The target was a cysteine methyltransferase from Chloroflexota, possibly a single domain of the full protein. The site combined a helical surface with neighbouring loops, including stretches near both ends of the chain, and the binder was a nanobody.

Target sequence: MNEQAASPELPLYERIYALVCQIPPGRVATYGQIANIVGGCSARLVGYAMAALRNMERPEVPWQRVINRSGKISIHDPIGKYHQRELLEQEGVYFDRNDQIDFKEFGWLGPP

Starting nanobody: EVQLVESGGGLVQAGGSLRLSCVASGIIIRRHMLAWYRQPPGNERDWVATIIGDLTFYADSVKGRFTVSRDNAKNTLYLQMNSLEPEDTATYYCWDYKKRIWGQGTLVTVSS

Predicted starting complex, target first:
Amino acid sequence: MNEQAASPELPLYERIYALVCQIPPGRVATYGQIANIVGGCSARLVGYAMAALRNMERPEVPWQRVINRSGKISIHDPIGKYHQRELLEQEGVYFDRNDQIDFKEFGWLGPP
Amino acid sequence: EVQLVESGGGLVQAGGSLRLSCVASGIIIRRHMLAWYRQPPGNERDWVATIIGDLTFYADSVKGRFTVSRDNAKNTLYLQMNSLEPEDTATYYCWDYKKRIWGQGTLVTVSS
Repeated sequence: MNEQAASPELPLYERIYALVCQIPPGRVATYGQIANIVGGCSARLVGYAMAALRNMERPEVPWQRVINRSGKISIHDPIGKYHQRELLEQEGVYFDRNDQIDFKEFGWLGPP
Repeated sequence: EVQLVESGGGLVQAGGSLRLSCVASGIIIRRHMLAWYRQPPGNERDWVATIIGDLTFYADSVKGRFTVSRDNAKNTLYLQMNSLEPEDTATYYCWDYKKRIWGQGTLVTVSS
């Protein structure tokens, strides 16, 4: 009579979102940095997890703070790209004339 | 070589408290997502708690009774277990999501 169900593990996407929630305002992380800390996933999968937020009621997850390793916004859609840039600029993040963010100034060093 | 070494298990009466430790070597726990799991006798390993930075997550069965924490200076993960019940009897393991490694486990027996 051992009928108790095993407790479900925190799903991979929820672990990604939990980590992203720890990026402070005005700081940015790369998809690869997030993947490396979470473990068991790729930078591409982190990208999919960020994109999936469009269909969720998860406003607390600061997806805008995740950018590519070149310091640029990866979104190709001009409306989405402008939206991410606007959110980051409201947090005090600066884009240079090449539309790049300086990781020395704005890069996240990982969770506390 | 990465190692996780659990300790602090033992025999405790129902209603009692116990604190488990997981000492890590070969990694810096501040930069890792870590978890506690437990394996009741004759059953599968069940997720107990996860910690990343200042965020913690708990299985419903332990919420309010168990607290996961860490001491970065000692490179040690803790699990404070209060209001213990016989159903908490299990071998407890710590888990590193990035390295995908387990410790050896520490046995907790809760008697009536």

All structures and binding outcomes here were computed predictions, not measurements. Residues are numbered sequentially along each chain, without an antibody numbering scheme.

At the start, the nanobody's CDR1 laid R30 against target P112, and M33 against target R15 and V38. CDR2 used I52, L55 and F57 to cover the target's L10, A18, L19, Q22 and P111. In CDR3, Y97 met target E9 and R15, while K98 reached target N36. Framework Y37 and W47 also contacted target E9, and framework R70 hydrogen-bonded to the backbone of target P112. Each trial altered the best design so far, the incumbent, and was judged against it.

Trial 1 made the change Y97H in CDR3, where the tyrosine rested against target E9 and R15. In this variant, the binder's predicted hold on the target was stronger, and it became the incumbent. The histidine gave up the packing against R15 but hydrogen-bonded to E9, as did binder T50. A smaller ring with a well-placed donor probably let polar groups gather more closely around the carboxylate.

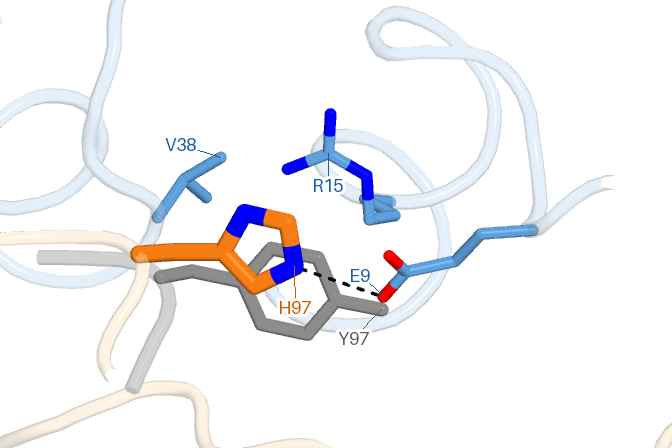
Y97H is shown with target E9, R15 and V38, with the old side chain in gray, the new one in orange and target residues in blue. Here and below, any dashes link polar atoms that lie close in one sampled model; a bond that most other predictions lack is treated as absent in the text.

Trial 2 combined G53N/L55I in CDR2. The glycine grazed target Q22, P111 and P112, and the leucine lay against target A18 and Q22. With these changes introduced, we saw far looser predicted binding, and the incumbent stayed. The variant could not be placed reliably on the target. Crowding where glycine had left space is one plausible cause, but the branched isoleucine could also have contributed.

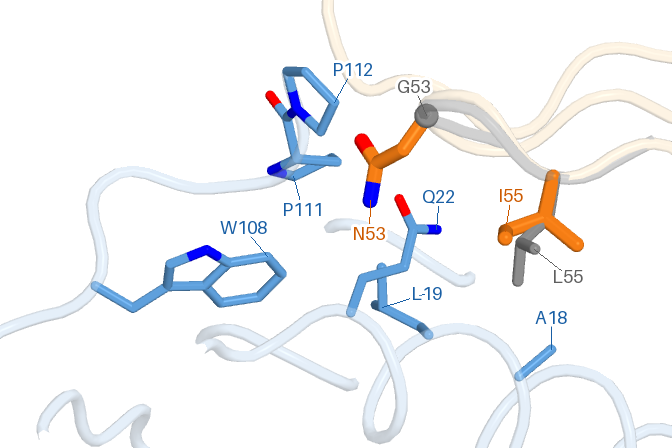
G53N/L55I is overlaid on the earlier pose, near target A18, Q22, P111 and P112.

Trial 3 tried R30I/L55F. Binder R30 now hydrogen-bonded to the backbone of target P111 and leaned on P112, while L55 still covered target A18 and Q22. Swapping in the pair gave a much weaker binder in the prediction, and neither change was kept. No dependable complex emerged. Isoleucine cannot supply arginine's side-chain hydrogen bond, which may explain the loss, although the two changes were not separated.

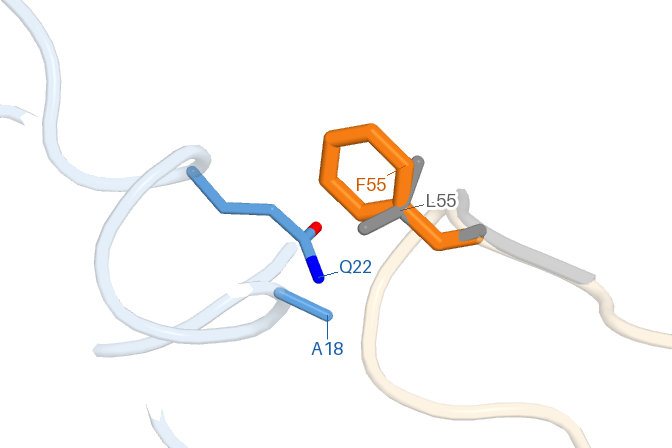
L55F is overlaid on the earlier pose, beside target A18 and Q22.

Trial 4 made L55A alone, trimming the side chain that met target A18 and Q22. The variant's modelled hold was essentially unchanged, so the incumbent kept its leucine. Alanine only brushed Q22, and binder R30 lost its packing against target P112. Leucine's contacts apparently added little at this stage.

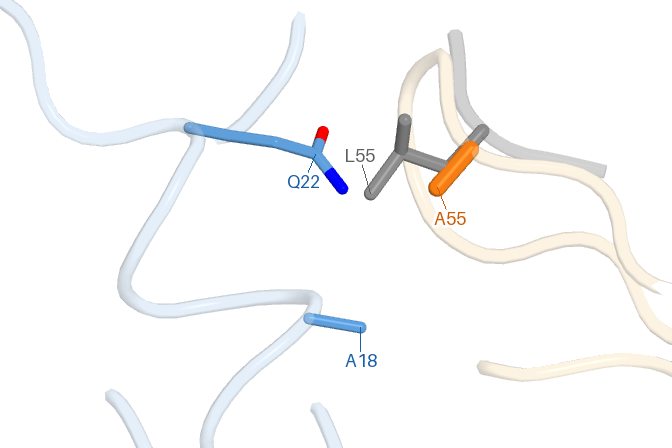
L55A is shown with target A18 and Q22.

Trial 5 paired A35E/I52Y. Binder A35 in CDR1 sat just within reach of target E9; I52 lay against target L19 and hydrogen-bonded through its backbone to target Q22. Introducing both loosened predicted binding greatly, and they were dropped. There was no trustworthy pose to inspect. Glutamate may have repelled E9, and tyrosine may have been too large for the space by L19.

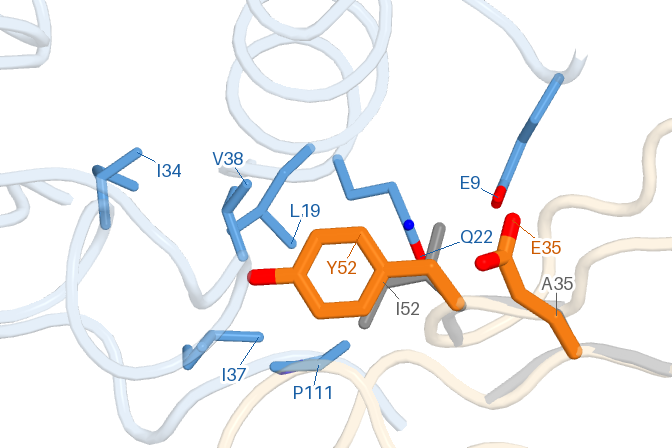
A35E/I52Y is superposed on the earlier pose, among target E9, L19, Q22, I37 and P111.

Trial 6 made T50R/A59S in CDR2. The threonine hydrogen-bonded to target E9, and the alanine lightly touched target S7. With these swapped in, the nanobody ended up a far weaker predicted binder, leaving the incumbent in place. Its position on the target was uncertain. Arginine near a glutamate looks attractive, but its length may not have fitted where the short threonine did; the serine's share is unknown.

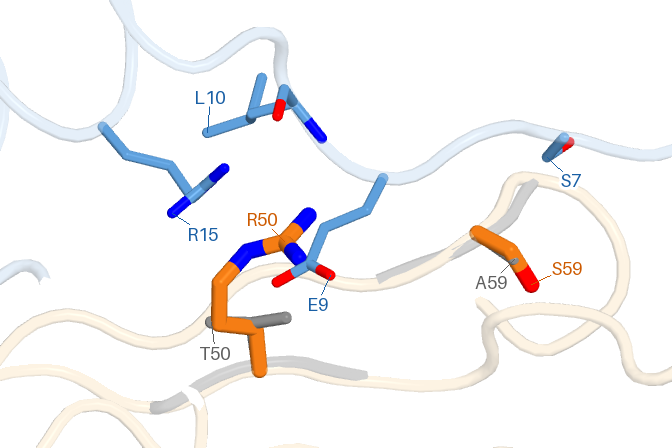
T50R/A59S is laid over the earlier pose, with target S7, E9, L10 and R15.

Trial 7 altered CDR3 with H97F/K98N. The histidine contacted target E9 and the lysine target N36, each through both packing and a hydrogen bond. This variant's computed hold was much weaker, and it was set aside. No clear binding arrangement was found. Phenylalanine cannot donate a hydrogen bond to E9, and asparagine may have fallen short of N36, so either could have been responsible.

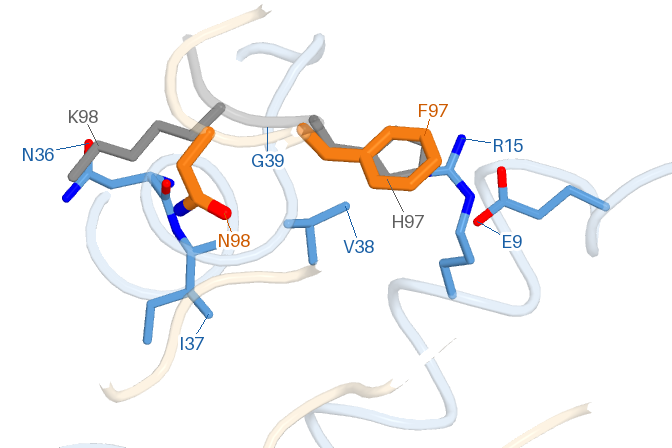
H97F/K98N is overlaid on the earlier pose, near target E9, R15 and N36.

Trial 8 introduced R31Y/D54N. Binder R31 in CDR1 skimmed target I37, while D54 in CDR2 rested on target P112 and made a backbone hydrogen bond to target Q22. Here we saw tighter predicted binding, and both changes entered the incumbent. The tyrosine made only glancing contact with target I37 and L109, and the asparagine kept the aspartate's contacts. Both changes removed a charge, but the contacts do not explain the gain or assign it to either.

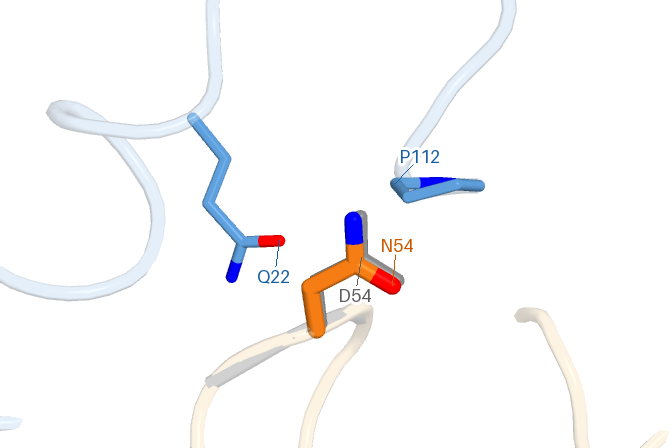
D54N is shown with target Q22 and P112.

Trial 9 tested L55I/K98D, replacing the leucine on target A18 and Q22 and the lysine bonded to target N36. The swap left a much weaker binder by prediction and was not retained. The complex was too uncertain to read. A short acid in place of a long base plausibly lost the N36 interaction, though L55I had now appeared in two poor variants and could not be cleared.

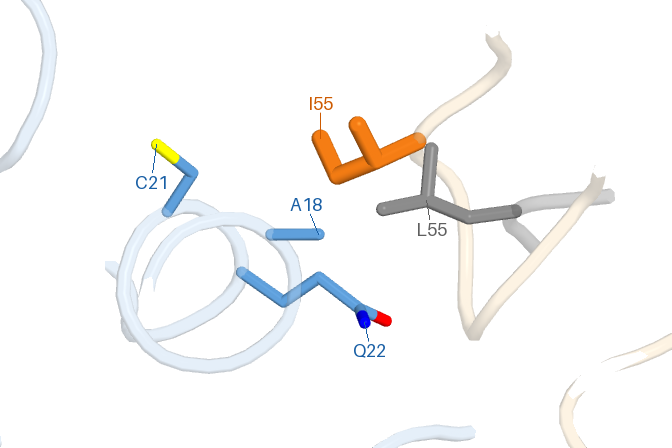
L55I is shown with target A18, C21 and Q22.

Trial 10 made the single change G53L, at the glycine bordering target Q22, P111 and P112. In this variant the predicted hold was far weaker, so glycine stayed. No reliable pose resulted. As with asparagine in trial 2, there may have been no room for the side chain, or the loop may have needed a backbone shape that glycine adopts easily.

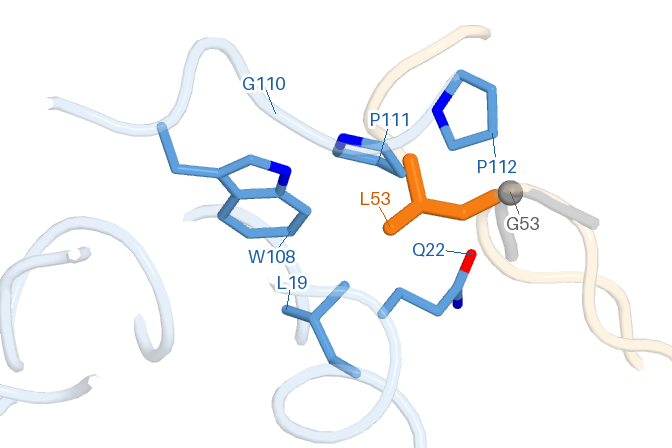
G53L is superposed on the earlier pose, near target L19, Q22, W108, P111 and P112.

Trial 11 combined L55F/F57Y in CDR2. The leucine touched target A18 and Q22, and the phenylalanine target L10 and A18. Introducing the pair tightened modelled binding and gave a new incumbent. F55 now lay across L10 and A18, with Y57 on L10, and the backbone of binder D60 gained a hydrogen bond to target S7. Binder I52 and H97 lost their packing on target L19 and E9, respectively. Better coverage of the nonpolar patch around L10 may have outweighed those losses. The result also pointed to R30I as the likelier problem in trial 3.

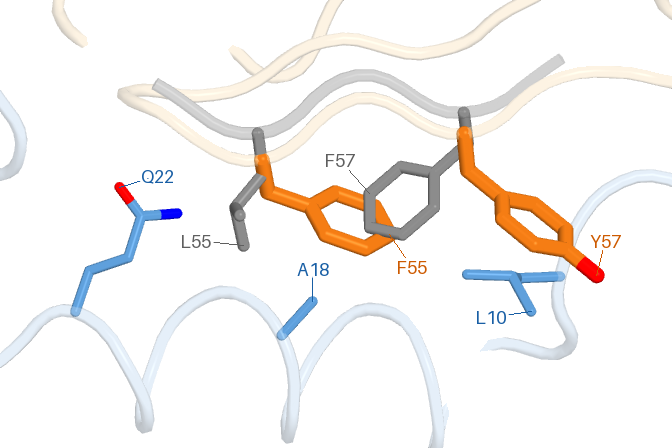
L55F/F57Y is shown with target L10, A18 and Q22.

Trial 12 made A35N/N54D. The alanine was still on the fringe of target E9, and the asparagine's backbone bonded to target Q22. With both swapped in, the design came out a far weaker predicted binder and was discarded. It had no well-defined placement. Earlier incumbents had accommodated D54, so I suspect crowding at binder position 35, consistent with trial 5, although neither trial isolated that position.

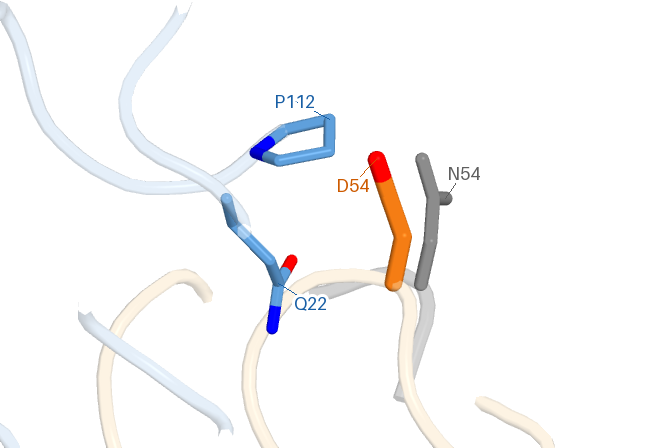
N54D is laid over the earlier pose, beside target Q22 and P112.

Trial 13 tried Y31F/Y57M. Binder Y31 lightly contacted target N36, I37 and L109, and Y57 sat against target L10. The variant's computed hold was stronger, and both changes were carried forward. F31 kept those light contacts and extended them to target G110 and P111, while M57 stayed on L10. Each change removed a hydroxyl beside largely nonpolar surface, which may have eased burial, but their contributions cannot be separated.

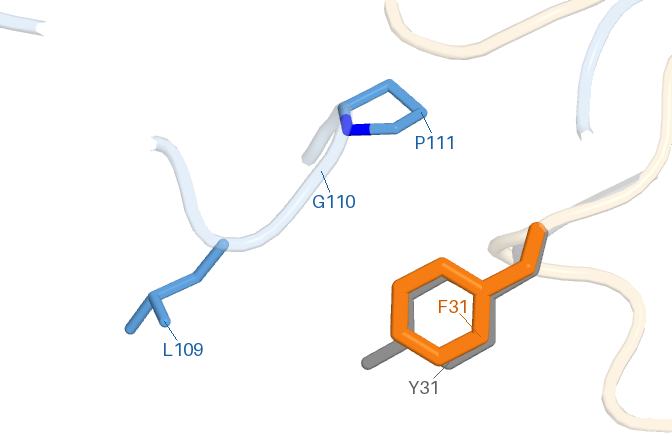
Y31F is shown with target L109, G110 and P111.

Trial 14 introduced F55M/H97E. The phenylalanine covered target L10 and A18; the histidine hydrogen-bonded to target E9 and by now also lay against target R15. We saw much looser predicted binding, and the incumbent stood. M55 moved to target Q22, while E97 formed a salt bridge with R15 but sat close to the like-charged E9. Binder M33 lost its backbone hydrogen bond with target I37 and its packing on V38, and some packing was gained or rearranged elsewhere. Repulsion from E9 and loss of the aromatic cover could each have outweighed the salt bridge.

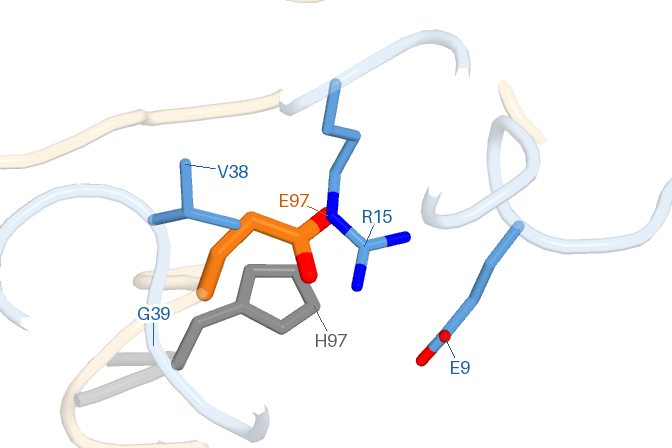
H97E is shown with target E9, R15, V38 and G39.

Trial 15 paired I52L/G53Y. The isoleucine now nestled against target I37 and P111, with its backbone bonded to Q22, and the glycine still bordered target Q22, P111 and P112. Swapping them produced a far weaker binder in the model, and both were rejected. No credible pose was obtained. Every replacement of G53 had now fared poorly, making tyrosine the likelier cause and leaving the leucine's effect unresolved.

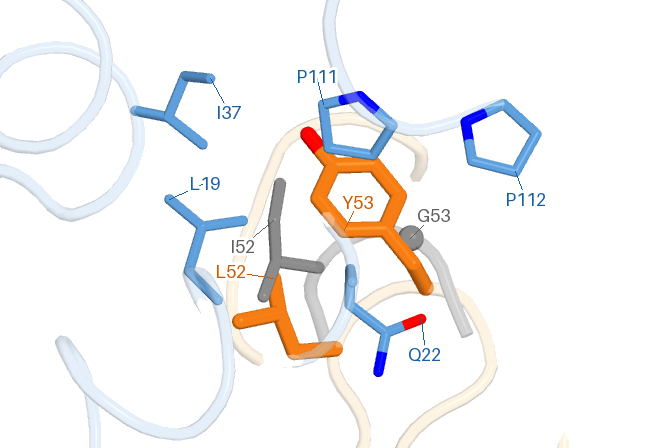
I52L/G53Y is shown with target L19, Q22, I37, P111 and P112.

Trial 16 made R30S in CDR1. The arginine hydrogen-bonded to the backbone of target L109 and P111 and rested on P112. In the R30S variant the predicted hold was much weaker, so arginine remained. Serine only grazed P111 and P112, and binder H97 lost its packing on target R15. Serine was presumably too short to reach the backbone carbonyls, an interaction that isoleucine in trial 3 could not provide either.

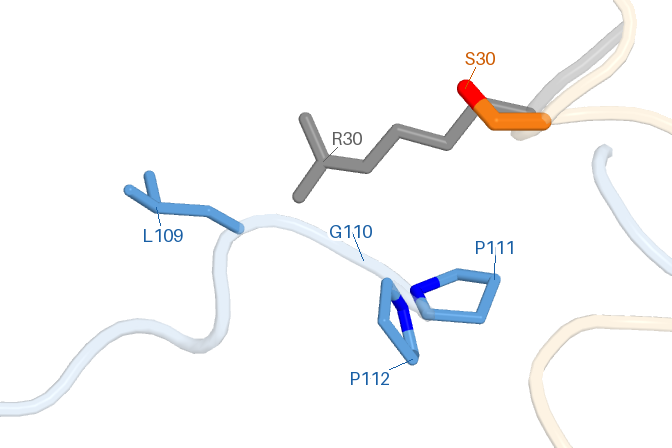
R30S is shown with target L109, G110, P111 and P112.

Trial 17 made F31G, removing a ring that only skimmed target N36, I37 and L109 through P111. Introducing it gave far looser predicted binding, and phenylalanine was kept. Glycine lightly touched target I37, P111 and P112, and binder I52 regained packing on target L19, but binder R30 lost its hydrogen bonds to L109 and P111 and its packing on P112. A large residue at position 31 probably helped hold its neighbour in place, or glycine made the loop too flexible.

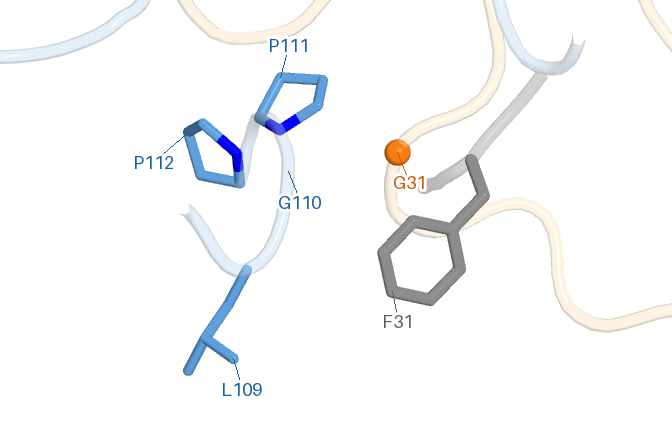
F31G is shown with target L109, G110, P111 and P112.

The best design overall was the incumbent from trial 13. It carried R31F/D54N/L55F/F57M/Y97H relative to the start and was predicted to bind far better, with a confidently modelled interface.

Final nanobody: EVQLVESGGGLVQAGGSLRLSCVASGIIIRFHMLAWYRQPPGNERDWVATIIGNFTMYADSVKGRFTVSRDNAKNTLYLQMNSLEPEDTATYYCWDHKKRIWGQGTLVTVSS

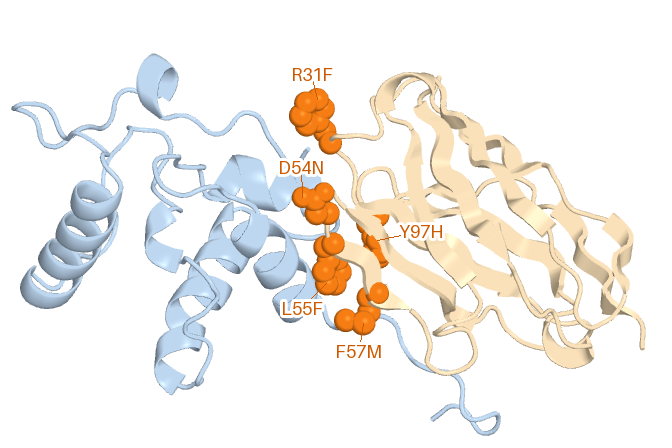
The whole final complex is shown with the target in pale blue, the binder in pale orange and the side chains that differ from the start as orange spheres.

The predictions favoured a binder that surrounded target E9 with hydrogen-bond donors, here Y37, T50 and H97, with W47 packed alongside. The target's C-terminal backbone was best met by long donors, binder R30 and R70, with a large neighbour such as F31 supporting R30. The nonpolar patch at target L10 and A18 suited binder F55 and M57, although each arrived with another change. Binder I52 and N54 held target Q22 through their backbones, with glycine preferred between them, while binder M33 and K98 covered the target's N36 to V38 stretch.

The clearest things to avoid, on these predictions, were bulk at binder position 53, shortening R30 and stripping position 31 to glycine. Paired changes argued more tentatively against larger residues at 35, 50 and 52, an acid or a ring without a donor at 97, and a short polar or acidic replacement for K98.